Nanobody substitutions against a molybdenum metabolism regulator

Target, the molybdenum metabolism regulator from Campylobacterales (possibly one domain of it): MKLKSYLSCKTTLYREVRGKVRYYSLALYPTLFNEFLLVREFGGIKNKKPTRIIKEYFSHMEDAVFLFDRISSDKKRKGYSLLH

Starting nanobody, numbered sequentially along the chain: QVQLVESGGGSVQAGGSLRLSCAASGKTNSDVDFGWFRQAPGKEREGVAALRDGDGKTYYADSVKGRFTVSLDNAKNTVYLQMNSLKPEDTALYYCAAQVLIVRGPGKRSLEVYWGQGTQVTVSA

Computed backbone of the complex, before any changes:
């Protein structure tokens, strides 16, 4: 199975807070066992390590895509954007 | 990257047991999800069992549930497949695989898969 970087389920969003840039990244991967892995990663853009990486597995792609879209929309409403 | 070396294959009579080992080495800063796959002659490679390192959850193909157990020894970076009540249908080349999130920068990552060379399991009637 191949997952291309051009799939709509991969994005990184940015927000400036008190002079520091924070990022929130979402990516969806197919796995070896016919599951779909949603990875959420966020932190400060200048930090060596993310604040957190969250992995969640789905049996159905549509459930993973739904959550991906919901999180992305929620972050945009909170002031995150594609531009940095 | 990650290197995987399988061992423990061999020949056994039906009803017998074998334990496969997969020693993992190499650099990674993230959890590694391990899987066991097998391929019999004339058949496609199929997933047999998996273990998610981060939370320890396991997965088994229906054909092996209750007979096979996957486990991880974190101190040795070695994943095991305990195979009990073996059947002739379990005869195959068994592969270890590792799925690793490779982090290249903030929000820049890829899910990469590494394969071992395989170890033969033969179950005679």
């Amino acid at each position: 199975m191949k997952l291309k970087s051009y799939l709509s389920c991969k994005t990184t969003l940015y927000r400036e807070v008190r002079g520091k840039v924070r990022y929130y990244s979402l990516a969806l991967y197919p796995t070896l066992f016919n599951e779909f892995l949603l990875v959420r990663e966020f932190g400060g853009i200048k930090n060596k390590k993310p604040t957190r990486i969250i992995k969640e597995y789905f049996s159905h792609m549509e459930d993973a895509v739904f959550l991906f879209d919901r999180i992305s929309s929620d972050k945009k409403r909170k002031g995150y954007s594609l531009l940095h | 990257q990650v290197q995987l070396v399988e061992s423990g294959g061999g020949s056994v009579q039906a009803g017998g047991s074998l334990r496969l080992s997969c020693a993992a080495s190499g650099k990674t800063n993230s959890d590694v999800d391990f899987g066991w796959f097998r391929q019999a002659p004339g058949k496609e490679r199929e997933g047999v069992a998996a273990l998610r390192d981060g939370d320890g959850k396991t997965y088994y193909a229906d054909s092996v549930k209750g007979r096979f157990t996957v486990s991880l020894d974190n101190a040795k970076n070695t994943v095991y497949l305990q195979m009990n009540s073996l059947k002739p249908e379990d005869t195959a080349l068994y592969y270890c695989a590792a799925q690793v999130l490779i982090v290249r920068g903030p929000g820049k990552r890829s899910l990469e898969v590494y394969w071992g060379q395989g170890t033969q399991v033969t179950v005679s009637a």

All structures and binding changes here were predicted by a computational model, not measured.

1. P106D, in CDR3 of the starting design, was predicted to weaken binding. The proline had rested against target Y23, and the variant could not be placed reliably. Aspartate may have been a poor replacement for a ring that both stiffens the loop and offers a nonpolar surface.

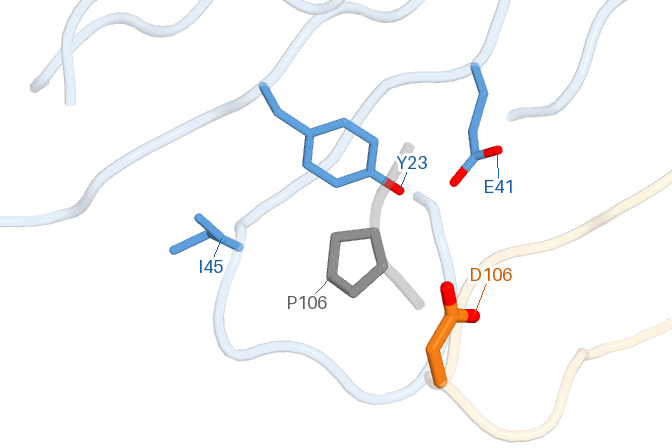
P106D near target Y23, E41 and I45, overlaid on the earlier pose, with the old side chain gray, the new one orange and target residues blue. Each close-up shows one of several predicted models, with close polar atoms joined by dashes; the discussion ignores those that don't recur across predictions.

2. D33I (CDR1), R52K (CDR2) and L111V (CDR3) together were computed to be unfavorable. Binder position 33 traded a hydrogen bond to target Y57 for packing against target T31, F33 and Y57. K52 stayed against Y57 and paired with target E35, while V111 remained on target Y29. The lost hydrogen bond may have outweighed these additions.

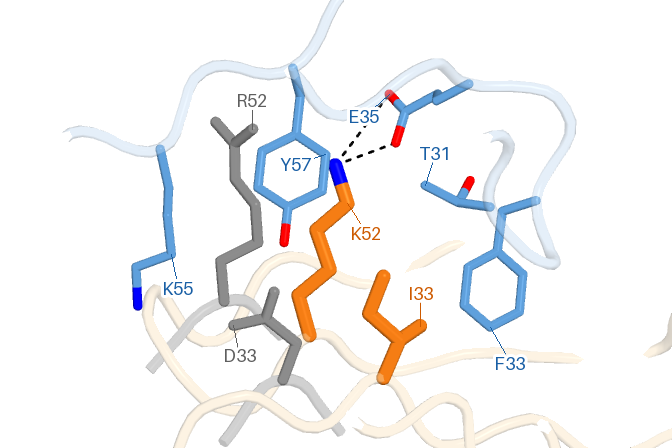
D33I and R52K with target T31, F33, E35, K55 and Y57.

3. With R52F, G107S and S110A, the nanobody was expected to be a weaker binder, and its pose was uncertain. Previously, R52 had lain against target Y57, the G107 backbone had hydrogen-bonded to target E41, and S110 had grazed target Y29. Losing glycine's flexibility was one possible cause.

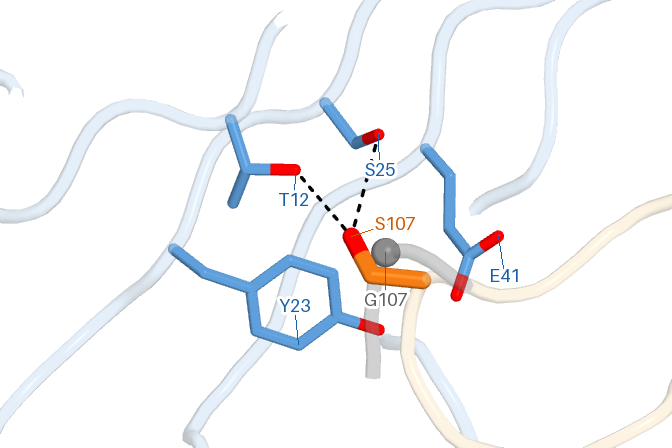
G107S with target T12, Y23, S25 and E41.

4. L111F left predicted binding essentially unchanged and was not retained. Phenylalanine kept leucine's contact with target Y29 and also reached target L37, suggesting room for a larger hydrophobic group but little benefit from one.

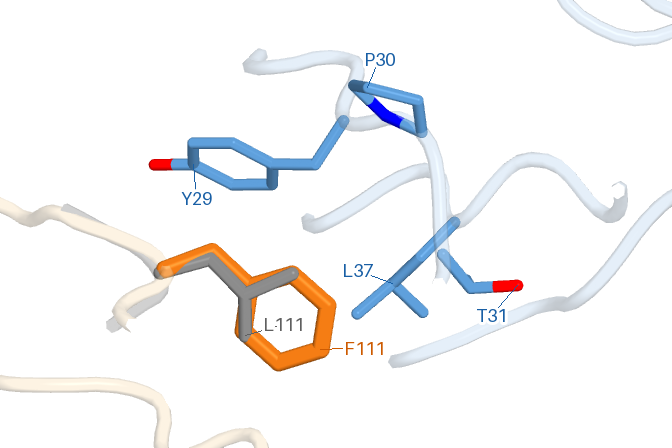
L111F with target Y29, P30, T31 and L37.

5. Q99L, L101E and P106N, all in CDR3, were predicted to weaken binding greatly. No dependable pose emerged. Q99 had contacted target T31 and L32 and hydrogen-bonded to the L32 backbone, a bond that leucine's side chain cannot make. Glutamate put a charge where L101 had met target Y29, V39 and K55, and the proline beside target Y23 was gone.

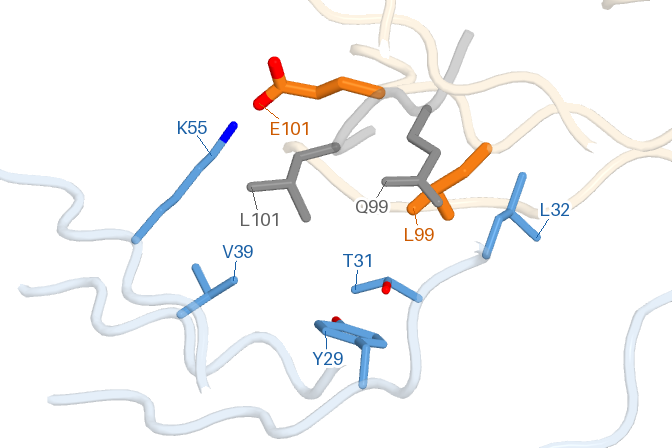
Q99L and L101E with target Y29, T31, L32, V39 and K55.

6. The combination L101V, P106E and L111M was computed to be unfavorable. The shorter V101 only brushed target Y29, L37 and V39, and E106 had little contact with target Y23 or I45, although M111 stayed on Y29. Looser packing plausibly outweighed new contacts elsewhere, including one between binder V103 and target I53.

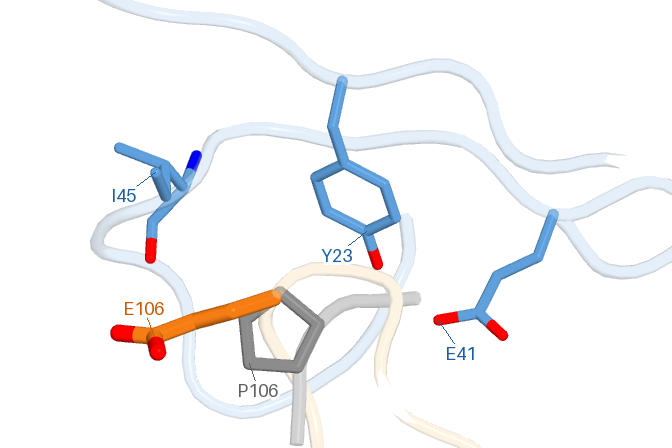
P106E with target Y23, E41 and I45.

7. R52M, Y59W and Q99V gave what was expected to be a weaker binder, with no trustworthy placement. The original residues had contacted target Y57, F33 and the T31–L32 pair, respectively. Valine could not reproduce the Q99 side-chain hydrogen bond, but its share of the loss was unresolved.

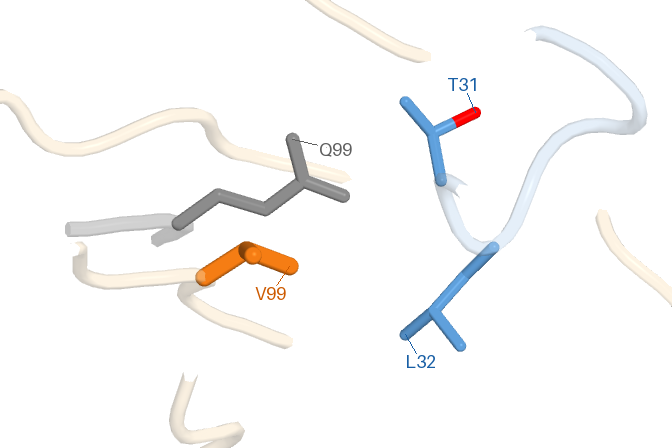
Q99V with target T31 and L32.

8. G35R, in CDR1, was predicted to weaken binding. Glycine had only skimmed target F33, whereas arginine lay against target L32 and hydrogen-bonded to its backbone. These added contacts did not explain the loss; a bulky, charged group may have been hard to accommodate there.

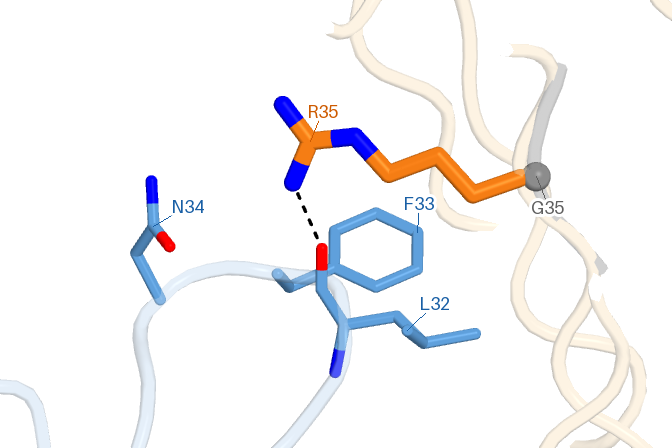
G35R with target L32, F33 and N34, the old binder overlaid on the new pose.

9. R109F, in CDR3, was predicted to strengthen binding greatly and became the current lead. Arginine had contacted target V39 and formed a salt bridge with target E41. Phenylalanine gave up that bridge but spread across target K10, S25, A27, Y29, V39 and E41. Its backbone kept a hydrogen bond to Y29 and, like that of binder G107, gained one to K10. The ring probably covered this strand surface better, and removing a positive charge near K10 may have helped.

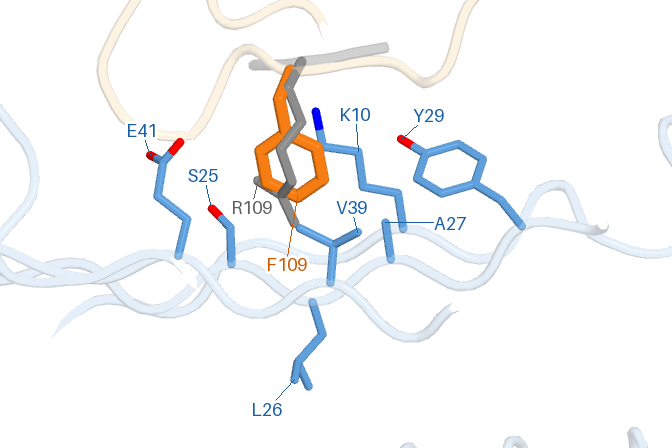
R109F with target K10, S25, L26, A27, Y29, V39 and E41.

10. Applied to the new lead, D55N, F109P and S110D were computed to be strongly unfavorable. Binder position 55, in CDR2, made no lasting contact either way. D110 formed a salt bridge with target K10, but P109 retained only V39 packing and the Y29 hydrogen bond, and the loop's backbone bonds to K10 disappeared. Proline, lacking both an aromatic ring and a backbone NH, was the likeliest cause.

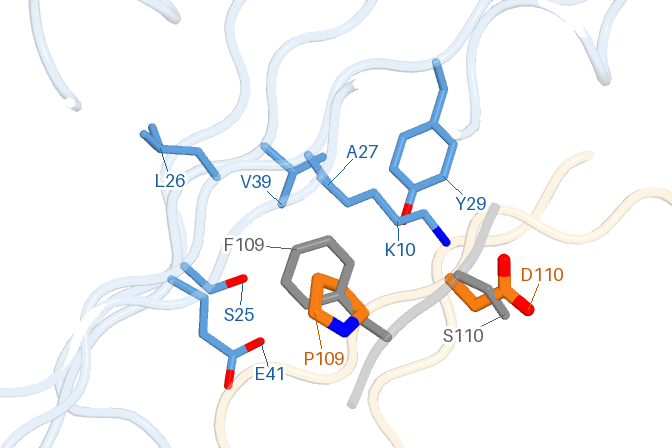
F109P and S110D with target K10, S25, L26, A27, Y29, V39 and E41.

11. A much weaker binder was expected from R52H, L101F and P106E. Histidine reduced the salt bridge that R52 now made with target E35 to a hydrogen bond, and lost contact with target F33. F101 kept target V39 and reached I53, but E106 largely left target Y23, and binder G107 lost its bond to K10. Glutamate may have been unwelcome near the like-charged target E41.

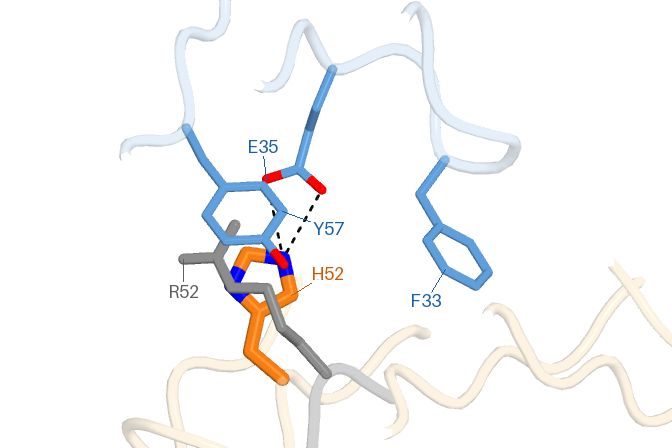
R52H with target F33, E35 and Y57.

12. K57I, F109T and S110Y were computed to be roughly neutral and were not kept. In CDR2, I57 lost lysine's salt bridge to target E35. T109 gave up the ring's broad packing but hydrogen-bonded to target E41 and, through its backbone, K10, while Y110 settled against K10. These contacts may have compensated, implying that phenylalanine was not the only workable residue at 109.

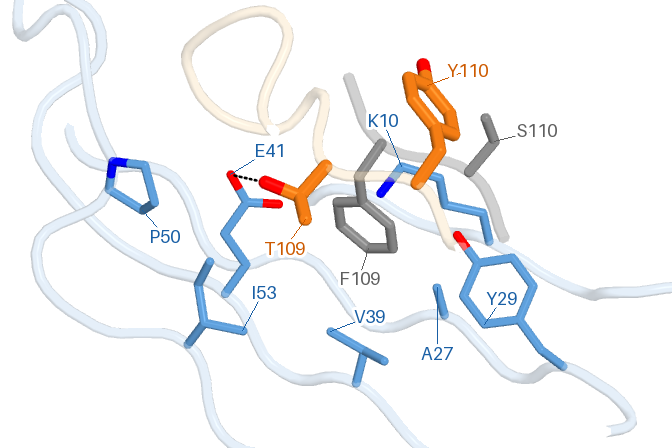
F109T and S110Y with target K10, A27, Y29, V39, E41, P50 and I53.

13. Together, the CDR3 substitutions V103L, S110D and V113T were predicted to strengthen binding, and this variant became the current lead. The longer L103 turned a glancing contact with target I53 into packing, D110 hydrogen-bonded to target Y29, and binder F109 extended to target L26. T113, like valine, only grazed target L32. The new contacts offered a plausible explanation, though no substitution was tested alone.

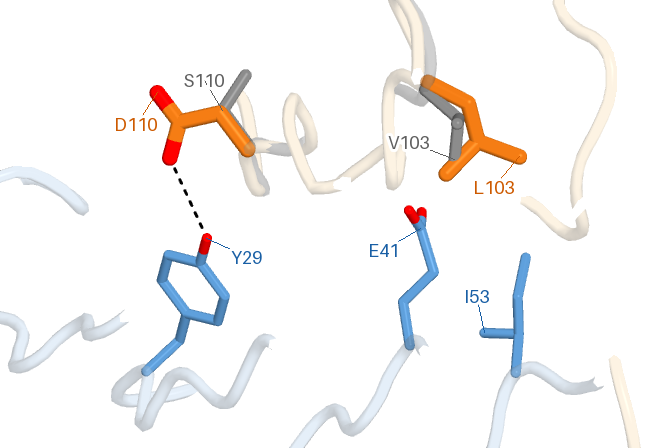
V103L and S110D with target Y29, E41 and I53.

14. K108D made no appreciable difference to predicted binding, so the lead stood. Both residues sat at the fringe of target K10 and E41, which may explain why reversing this CDR3 charge mattered so little. Binder F109 lost its L26 contact without evident cost.

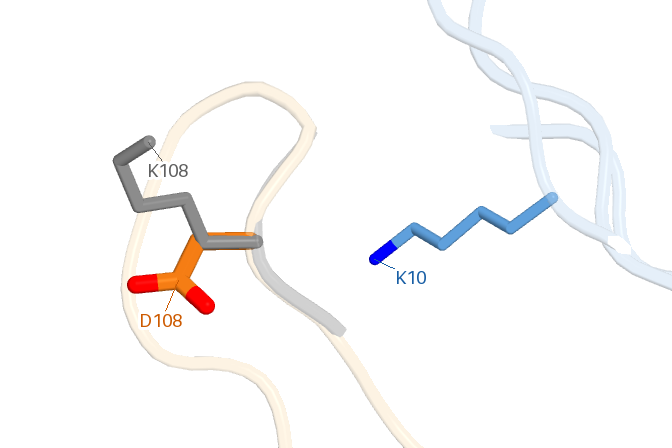
K108D with target K10.

15. R52P was computed to be unfavorable. Arginine had bridged to target E35 and lain against target Y57, whereas proline scarcely reached either. A new salt bridge from binder D33 to target K55 and added packing around target F33 apparently did not compensate. Proline may also have strained CDR2.

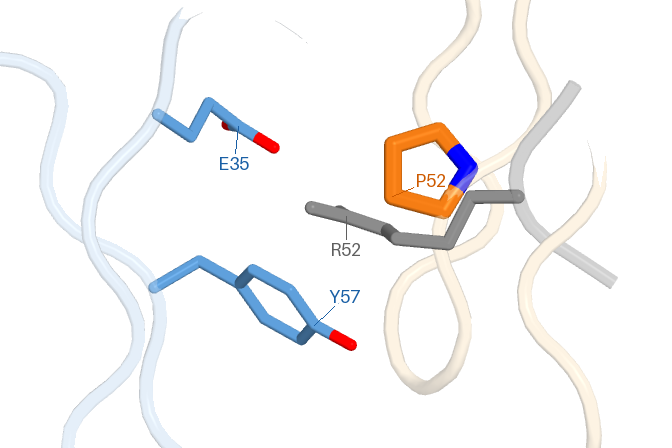
R52P with target E35 and Y57.

16. Predicted binding held steady with T28I, F34Y and K108D, which were not adopted. In CDR1, position 28 stayed clear of the target and position 34 only skirted target L32. D108 again remained peripheral, and binder F109 again lost target L26.

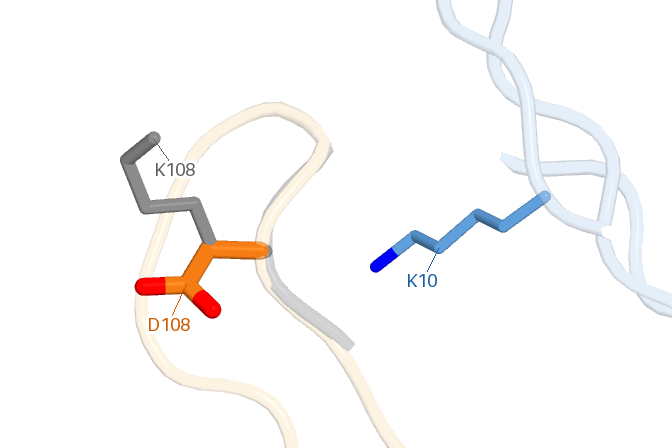
K108D with target K10.

17. F34Y alone was also computed to be neutral and was left out. Either ring made only marginal contact with target L32, and the added hydroxyl found no partner on the target.

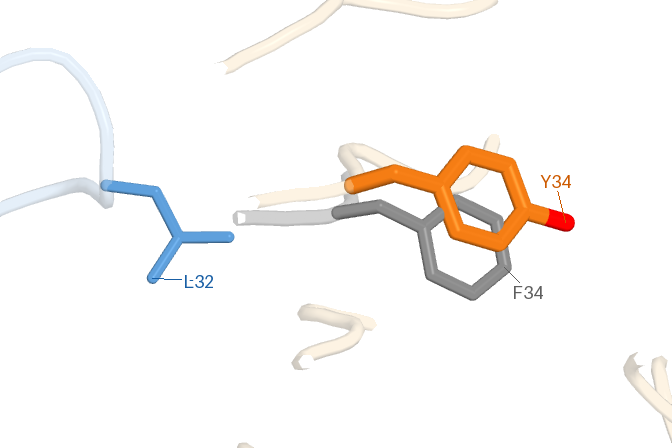
F34Y with target L32.

The best design came from trial 13, carried V103L, R109F, S110D and V113T, and was expected to be a far stronger binder than the start, with a confidently modelled interface: QVQLVESGGGSVQAGGSLRLSCAASGKTNSDVDFGWFRQAPGKEREGVAALRDGDGKTYYADSVKGRFTVSLDNAKNTVYLQMNSLKPEDTALYYCAAQVLILRGPGKFDLETYWGQGTQVTVSA

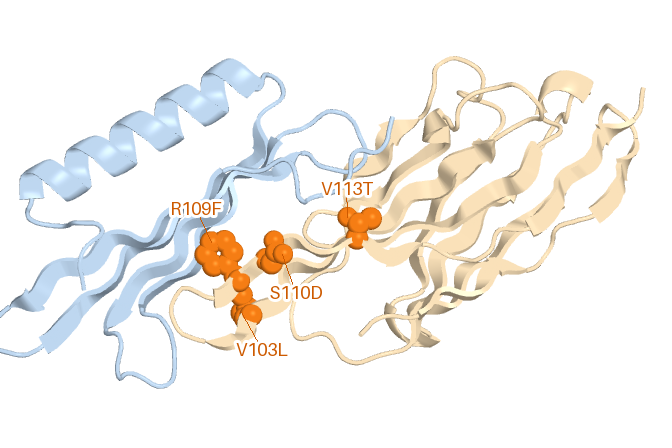
The final complex, with the target pale blue, the binder pale orange and side chains that differ from the start as orange spheres.

Overall, the predictions favored a CDR3 that covered the target's strands. The clearest gain came from phenylalanine at binder position 109, spanning target K10, S25, A27, Y29, V39 and E41, with the backbones of 107 and 109 bonded to K10. Around it, the favored design placed leucines at 101, 103 and 111 against target V39, I53 and Y29, proline at 106 against Y23, and a hydrogen-bond acceptor at 110 beside Y29.

The target's loop at L32 and F33 was met by binder F37, A50 and Y59, with glutamine at 99 bonding to its backbone. Nearby, the predictions favored a long, positive arginine at binder position 52 for target E35 and Y57, while binder D33 hydrogen-bonded to Y57.

They disfavored arginine at binder position 35, proline at 52, aspartate at 106 and combinations containing proline at 109. Every variant that replaced Q99, L101 or G107 also lost ground, although always alongside other substitutions, while the changes tried at binder positions 28, 34 and 108 offered no predicted benefit.